Q: What surface of the target, an AraC family transcriptional regulator from Bacillota, does this minibinder cover?

Target: MVAIFRISAEPLLFVHEMRGLGKKLSITMKGDVEMNYKIEKKEAFRIVGVKKHFDCNIEENFSEIPQFWTEVIQNGMMMEIGKMSDQDPYGILGASAGMNGKDFDYYIAAATGSPTPQNMTEYEVPQATWAIFQCIGPMPKAIQELQKRIITEWLPTSGYEYADAPDIEVYPAGDVTAQDYQCEVWLPVKKK

Starting binder: QEAEEEVEEELEEQRAILRRIKREMKEAKREGDKPRYLYLLRYGIKLAKVLWLAALMFFNFFQ

The two are predicted to dock like this:
Amino acid sequence: MVAIFRISAEPLLFVHEMRGLGKKLSITMKGDVEMNYKIEKKEAFRIVGVKKHFDCNIEENFSEIPQFWTEVIQNGMMMEIGKMSDQDPYGILGASAGMNGKDFDYYIAAATGSPTPQNMTEYEVPQATWAIFQCIGPMPKAIQELQKRIITEWLPTSGYEYADAPDIEVYPAGDVTAQDYQCEVWLPVKKK
Amino acid sequence: QEAEEEVEEELEEQRAILRRIKREMKEAKREGDKPRYLYLLRYGIKLAKVLWLAALMFFNFFQ
């Protein structure tokens, strides 16, 4: 089932006035645009690909994670990882594993039942309940907008909180620049 | 030309968002608001994971 989530947001002027009073106030941006998502419990599954270790330093993350993507694409590993994709969720996955507030591992990988090649590593994504959001539109802007709305609009009002499992982006095969390109964001959740 | 200007505007918007997140994290840390600090950290990391440029993932790469 796809749950419909509606958010209303006030103008920017509203935000400035509340900050001028020196009080903290959560702001919900007005938006009647629906987010399509579903809640599903999934068994543990294996992903195979490459990983890189990152500190939780958002300034460094903003430069180094895109560089990691670039390296994996340019050195031919993305093609090899894509060939591994033979189980749901199909496509190339970006998975942030072991999030502890200090560091994490980021995987660029595929879900597979095949043996791990010598030049790759594996990770077992644990059993979890997932909020799976549908993203439609050209990359990277479509998924950037979705990520912003999930964390700033959906999560605070959903009645869910993060569960202890990776935060995953799912990029199926296709033209990522197309207006109708479809991908997914998998958020591990548990009820508050 | 218009496409180049749109790309530069998007990159500047991303930089502005990063500056805002950093500022709010500093405020949350100063106030001892750990839940808000971790929330903002997760937000920053979720955005960082999706900053790659579409030009590097052309359709012929996925065909």
């Amino acid at each position: 089932m796809v749950a419909i989530f509606r958010i209303s947001a006030e103008p920017l002027l509203f935000v400035h006035e509340m900050r001028g009073l020196g009080k903290k106030l959560s702001i919900t941006m007005k938006g009647d645009v629906e987010m399509n998502y579903k809640i599903e419990k999934k068994e543990a599954f294996r992903i195979v690909g490459v990983k890189k270790h990152f500190d939780c330093n958002i300034e460094e993350n903003f430069s180094e994670i895109p560089q990691f993507w670039t390296e994996v694409i340019q050195n031919g590993m993305m093609m090899e990882i894509g060939k591994m994709s033979d189980q749901d969720p199909y496509g190339i996955l970006g998975a942030s594993a072991g999030m502890n507030g200090k560091d994490f591992d980021y995987y660029i990988a595929a879900a597979t039942g095949s043996p791990t090649p010598q030049n790759m590593t594996e990770y077992e994504v644990p059993q979890a309940t997932w909020a799976i959001f549908q993203c439609i539109g050209p990359m990277p802007k479509a998924i950037q907008e979705l990520q912003k709305r999930i964390i700033t609009e959906w999560l605070p009002t959903s009645g869910y909180e993060y569960a202890d499992a990776p935060d995953i982006e799912v990029y199926p095969a296709g033209d990522v620049t197309a207006q109708d390109y479809q991908c997914e964001v998998w958020l591990p959740v548990k009820k508050k | 030309q218009e496409a180049e200007e749109e790309v530069e505007e998007e990159l500047e918007e991303q930089r502005a968002i990063l500056r805002r997140i950093k500022r709010e994290m500093k405020e949350a840390k100063r106030e001892g608001d750990k839940p808000r600090y971790l929330y903002l950290l997760r937000y920053g990391i979720k955005l960082a994971k999706v900053l790659w440029l579409a030009a590097l993932m052309f359709f012929n790469f996925f065909q």

A: Its two helices lie across target helices, strands and loops that mix hydrophobic and charged side chains. Every complex here is a computed model, and every outcome a prediction rather than a measurement.

Q: The first design puts valine in place of the binder's Lys49 and leucine in place of its Phe62. What happens?

A: Lys49 forms salt bridges with target Asp167 and Glu169, while binder Phe62 touches target Ile92 and Ala173. The design ranks about level with the start, which remains the running best. Val49 meets target Ile65, Tyr106 and Glu169, and Leu62 has no lasting partner. New packing may offset the lost salt bridges.

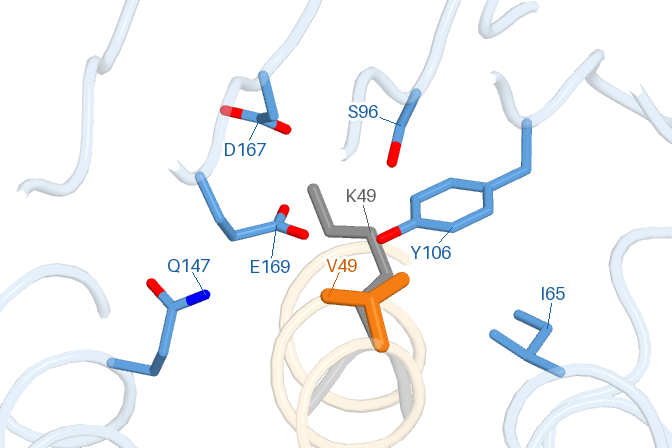
Valine (orange) in place of Lys49 (gray), with target residues including Ile65, Asp167 and Glu169 in blue. In every panel, a dashed line is a polar contact in that particular model; only those that persist from model to model count as bonds in the text.

Q: And tryptophan in place of Leu41?

A: Leu41 rests against target Cys56 and Gly101. This ranks higher and becomes the running best. The binder shifts, and Trp41 lies against target Met99, Gly101 and Phe104. Its broad ring probably covers this loop and strand more fully.

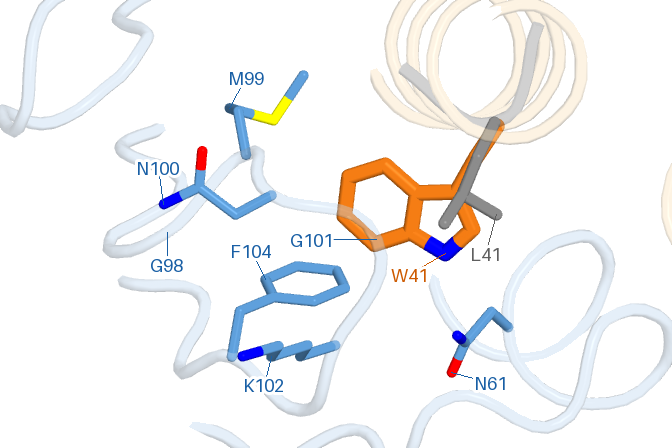
Tryptophan in place of Leu41, near target Met99, Gly101 and Phe104.

Q: What about isoleucine in place of Glu27 and tyrosine in place of Leu47?

A: Glu27 has no regular target contact, and Leu47 grazes target Gln144 and Lys148. The pair ranks lower and is dropped. Ile27 stays free and Tyr47 reaches target Phe62, but binder Gln14 loses target Gln144, so the larger ring may disturb neighboring packing.

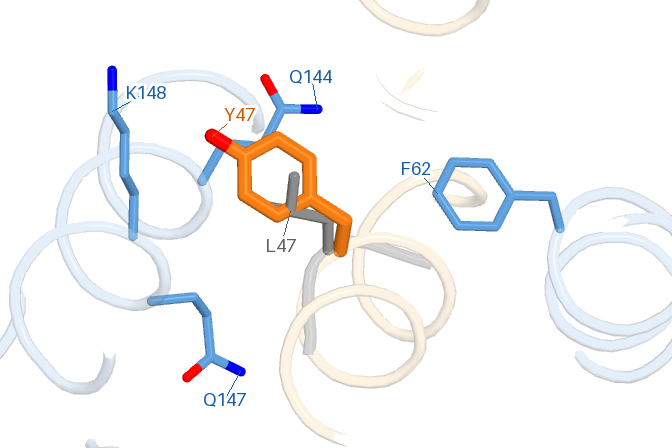
Tyrosine in place of Leu47, near target Phe62, Gln144 and Lys148.

Q: Isoleucine in place of Arg20, with phenylalanine in place of Tyr39?

A: Arg20 lacks a steady partner, while Tyr39 leans on target Ile151. The result ranks lower. Ile20 finds target Phe14, but Phe39 only brushes Ile151. The tyrosine hydroxyl may help seat the ring, though either mutation could be responsible.

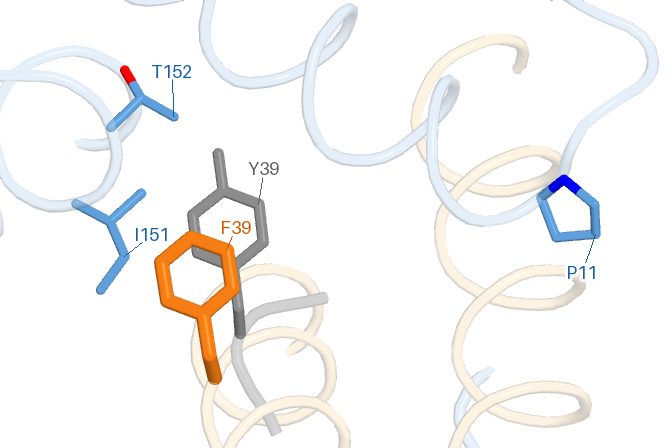
Phenylalanine in place of Tyr39, beside target Ile151 and Thr152.

Q: How do isoleucine in place of Tyr39 and arginine in place of Lys49 fare?

A: Tyr39 touches target Ile151, and Lys49 bonds to target Ser96, Asp167 and Glu169. This design ranks far lower. The binder moves, with Ile39 on target Tyr162. Arg49 keeps the Glu169 salt bridge and hydrogen-bonds to target Tyr106, but loses Ser96 and Asp167. Its bulkier tip may fit that polar cluster poorly despite the matching charge.

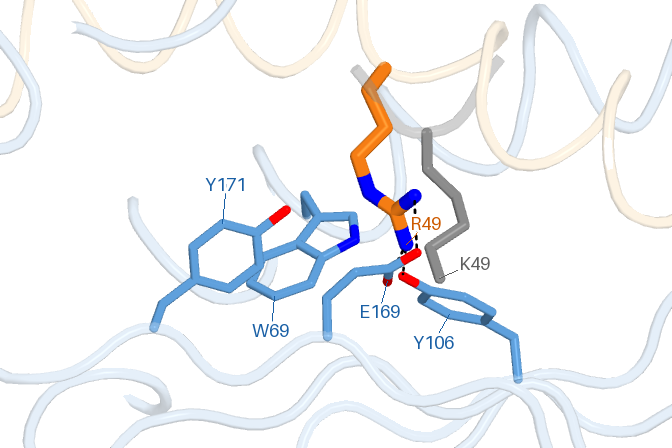
Arginine in place of Lys49, near target Tyr106 and Glu169, with the old binder overlaid on the new pose.

Q: Suppose we have phenylalanine in place of Arg20, lysine in place of both Glu24 and Gly44, and serine in place of Leu53?

A: The first two make no consistent contact, Gly44 skims target Phe62, and Leu53 sits against target Met139, Pro140 and Tyr171. Together they rank far lower. In a shifted pose, Phe20 meets target Leu21, and the lysines pair with target Glu17 and Glu59. Ser53 keeps only Pro140. Lost hydrophobic packing or crowding at position 44 could outweigh the new salt bridges.

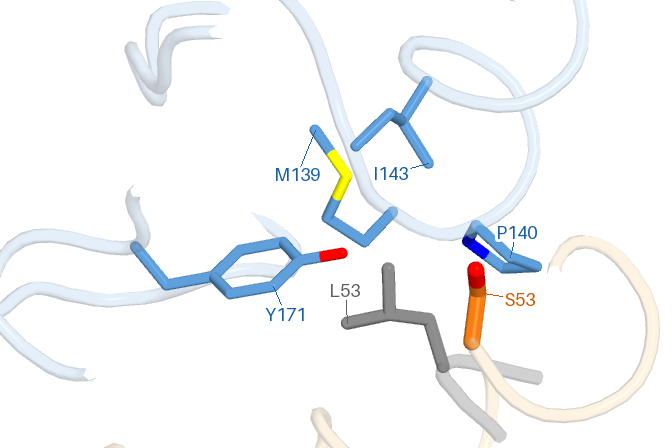
Serine in place of Leu53, near target Met139, Pro140 and Tyr171.

Q: What of leucine in place of Trp41 and isoleucine in place of Leu51?

A: Trp41 covers target Met99, Gly101 and Phe104, and Leu51 touches target Pro66. The design ranks far lower and cannot be placed reliably on the target. Since the start accommodates Leu41, suspicion falls on Ile51, whose branch near the backbone may fit badly.

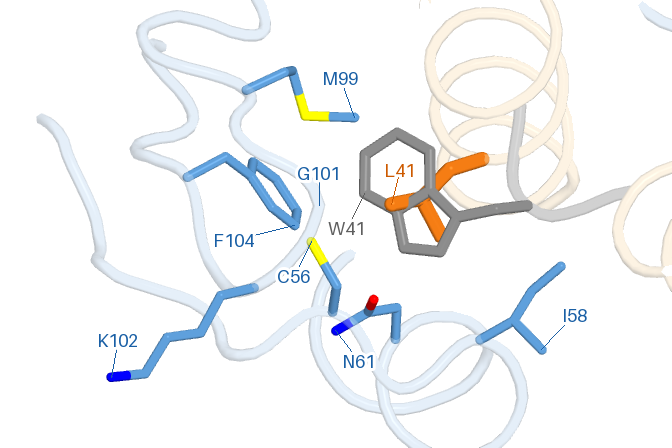
Leucine in place of Trp41, with target Met99, Gly101 and Phe104.

Q: Next, phenylalanine in place of Tyr37, valine in place of Lys49, and leucine in place of both Met57 and Phe58?

A: Tyr37 lightly touches target Cys56, Ile58 and Gly101, Lys49 holds its salt bridges, Met57 grazes target Thr177, and Phe58 is unengaged. This set ranks higher, and all four carry forward. The binder resettles with Phe37 on target Cys56, Val49 on target Ile65, Tyr106 and Glu169, and Leu57 on target Pro140 and Thr177. Leu58 stays free. Added hydrophobic packing plausibly helps, but no single mutation can be credited.

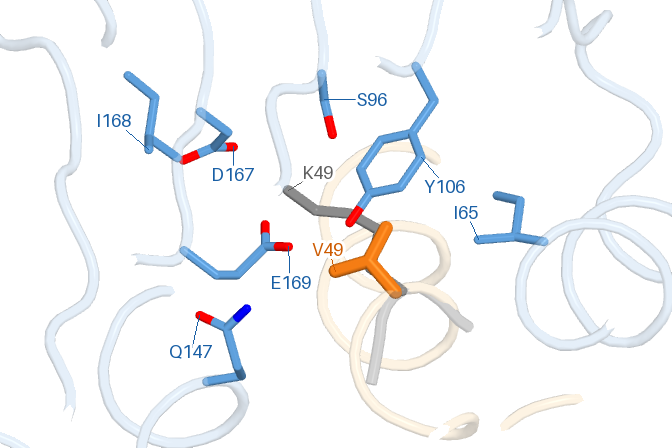
Valine in place of Lys49, near target Ile65, Tyr106 and Glu169.

Q: And lysine in place of Arg20, glycine in place of Ala48, valine in place of Leu58 and glutamate in place of binder Phe62?

A: Only Ala48 has a steady partner, the target's Phe62. The combination ranks far lower, with no dependable pose to explain why. Glycine may remove a useful methyl group and loosen the helix.

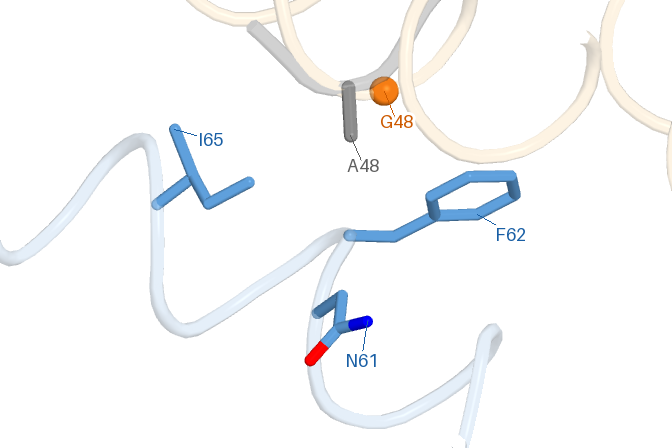
Glycine in place of Ala48, with target Asn61, Phe62 and Ile65.

Q: How about asparagine in place of Leu38 and tryptophan in place of Leu53?

A: Leu38 skims the target loop from Met99 to Gly101, and Leu53 contacts target Met139, Pro140 and Val176. These rank lower. Asn38 just reaches Gly101, while Trp53 adds target Tyr171. The binder's first helix loses contacts, perhaps because the large ring displaces it.

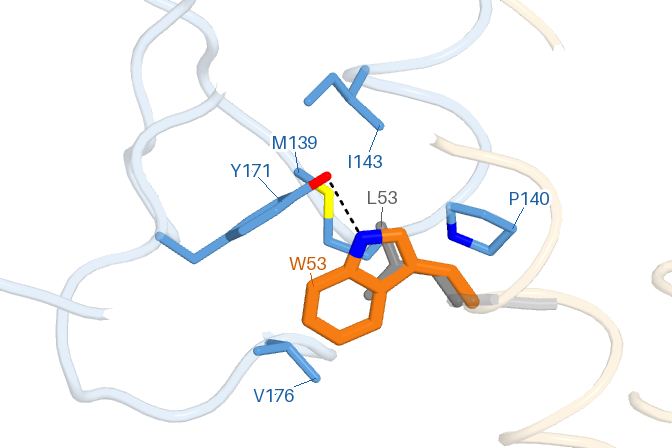
Tryptophan in place of Leu53, near target Met139, Tyr171 and Val176.

Q: Asparagine in place of Tyr43, with valine in place of Leu53?

A: Tyr43 spans target Lys148, Ile151 and Thr152, and Leu53 covers the patch around target Met139. The ranking is again lower. In an altered pose, Asn43 keeps Ile151 and hydrogen-bonds to target Tyr162, while Val53 scarcely reaches target Tyr171. Both smaller side chains probably sacrifice useful packing.

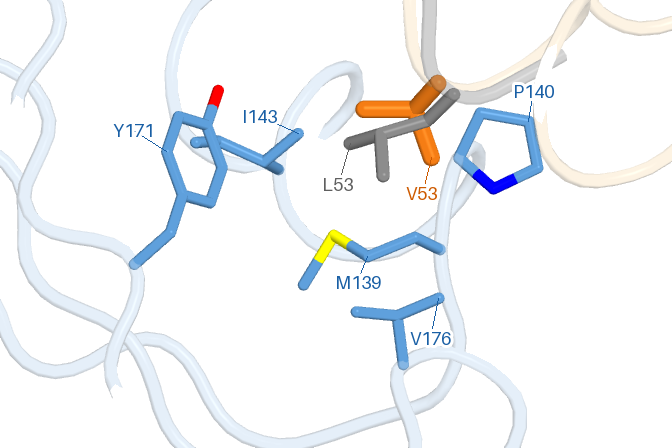
Valine in place of Leu53, near target Met139, Pro140 and Tyr171.

Q: What comes of proline in place of Lys34, phenylalanine in place of Trp52, and alanine in place of both Lys46 and Phe61?

A: Lys46 bonds to target Gln147 and Asp167. Trp52 touches target Trp69 and Ile73 and hydrogen-bonds to target Tyr171. The other two have no stable contacts. The rank hardly moves, so the running best stands. Ala46 retains Gln147, and Phe52 loses the hydrogen bond but keeps the packing and adds target Pro66. This suggests those side-chain bonds are dispensable here.

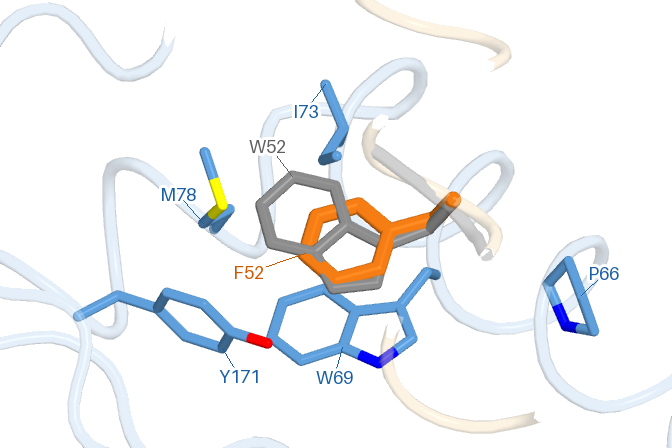
Phenylalanine in place of Trp52, among target Pro66, Trp69, Ile73 and Tyr171.

Q: And serine in place of Glu10, with glycine in place of Leu18?

A: Glu10 lies against target Lys141, and Leu18 against target Ile58 and Phe62. This ranks higher and takes over as the running best. Both new residues make only glancing contact, while binder Val50 gains target Gln147 and binder Trp52 gains target Phe5. Trimming the first helix may let the second settle better, though the contacts give no clear explanation.

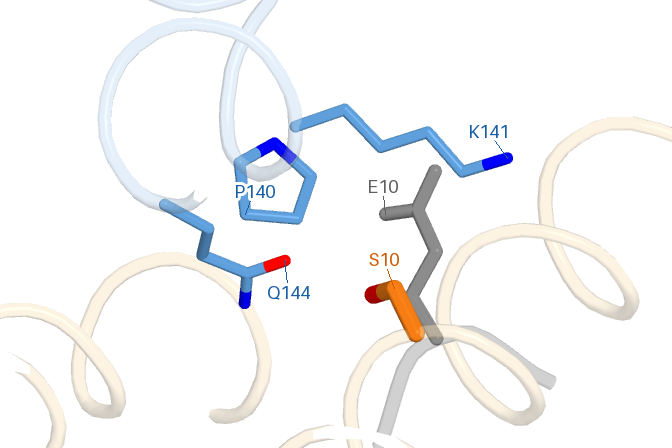
Serine in place of Glu10, near target Pro140, Lys141 and Gln144.

Q: What does valine in place of Ile21 do?

A: Ile21 only brushes target Ile58. The design ranks about the same and is not kept. Val21 brushes the same residue, so the missing carbon probably matters little.

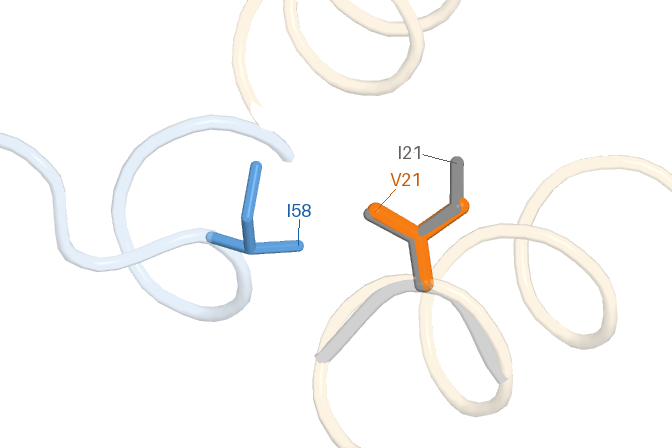
Valine in place of Ile21, beside target Ile58.

Q: Then valine in place of Gly44, methionine in place of Ile45, tryptophan in place of Leu47 and leucine in place of Trp52?

A: Gly44 grazes target Ile58 and Phe62, and Ile45 contacts target Asn61, Met99 and Phe104. Leu47 meets target Phe62, and Trp52 nestles by target Trp69 and Tyr171. This ranks far lower, and no trustworthy pose emerges. Enlarging three nearby interface residues may crowd the helix, or the lost aromatic ring may matter.

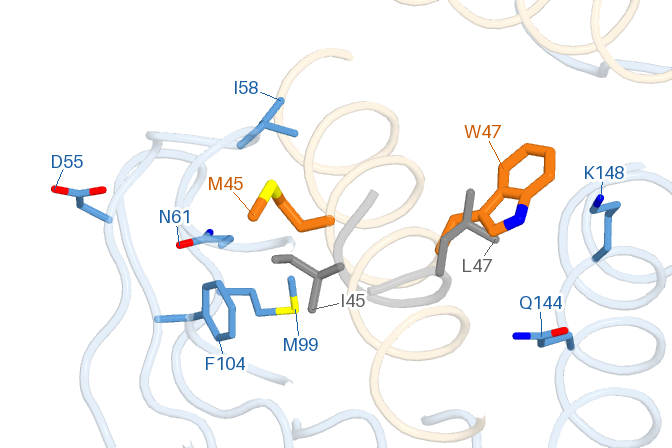
Methionine in place of Ile45 and tryptophan in place of Leu47, with target Asn61, Met99, Phe104 and Lys148.

Q: And tryptophan in place of Leu53 on its own?

A: Leu53 now touches target Met139, Pro140 and Tyr171. The mutation ranks lower. Trp53 keeps these and adds target Val176, but hydrogen bonds from binder Trp52 to target Tyr171 and from the binder's Val49 backbone to target Trp69 disappear. The ring seems too bulky to fit without disturbing its neighbors.

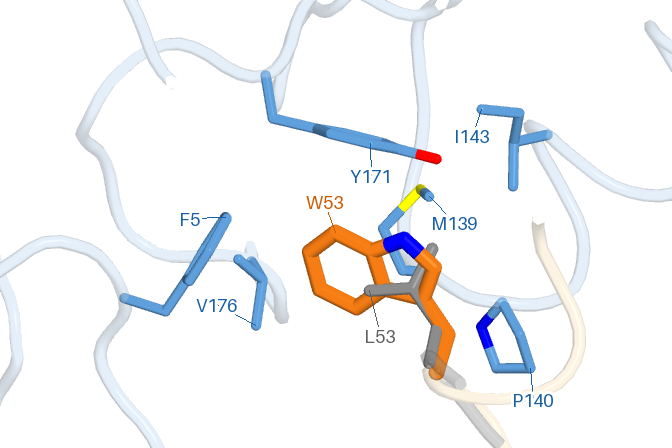
Tryptophan in place of Leu53, near target Met139, Pro140, Tyr171 and Val176.

Q: Which design is best overall?

A: It is the one that adds Ser10 and Gly18 to the earlier Trp41, Phe37, Val49, Leu57 and Leu58. It ranks far higher than the start, with a confidently predicted interface.

Its sequence: QEAEEEVEESLEEQRAIGRRIKREMKEAKREGDKPRFLYLWRYGIKLAVVLWLAALLLFNFFQ

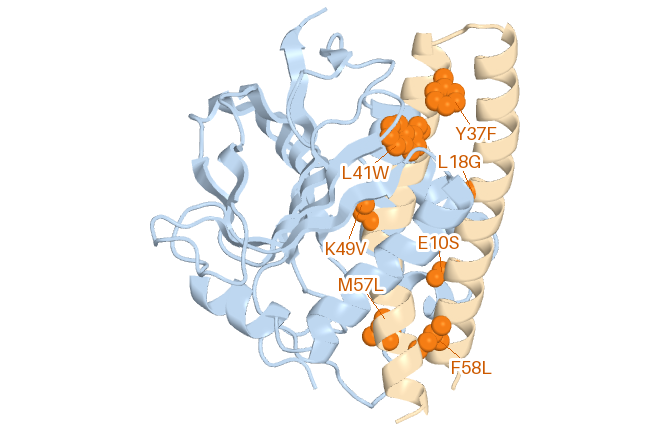
The final complex, with the target pale blue, the binder pale orange and the mutated side chains as orange spheres.

Q: So what does this target want from a binder?

A: The predictions favor a largely hydrophobic second helix carrying the interface. They prefer tryptophan at binder position 41, against target Met99 and Phe104, and leucine at 53, against target Met139 and Pro140. The best design also keeps tyrosines at 39 and 43 by target Ile151, Ile45, Leu47 and Leu51, and small residues at 44 and 48, although that evidence comes from combined mutations. Position 52 accepts tryptophan or phenylalanine, 49 accepts valine or lysine, and small residues at 10 and 18 are favored as a pair.

The predictions argue against tryptophan at 53 and, less certainly, against shrinking that position, arginine at 49, isoleucine at 51, glycine at 48, and extra bulk at 44 or 47. Close fit appears to matter more for predicted binding than added salt bridges.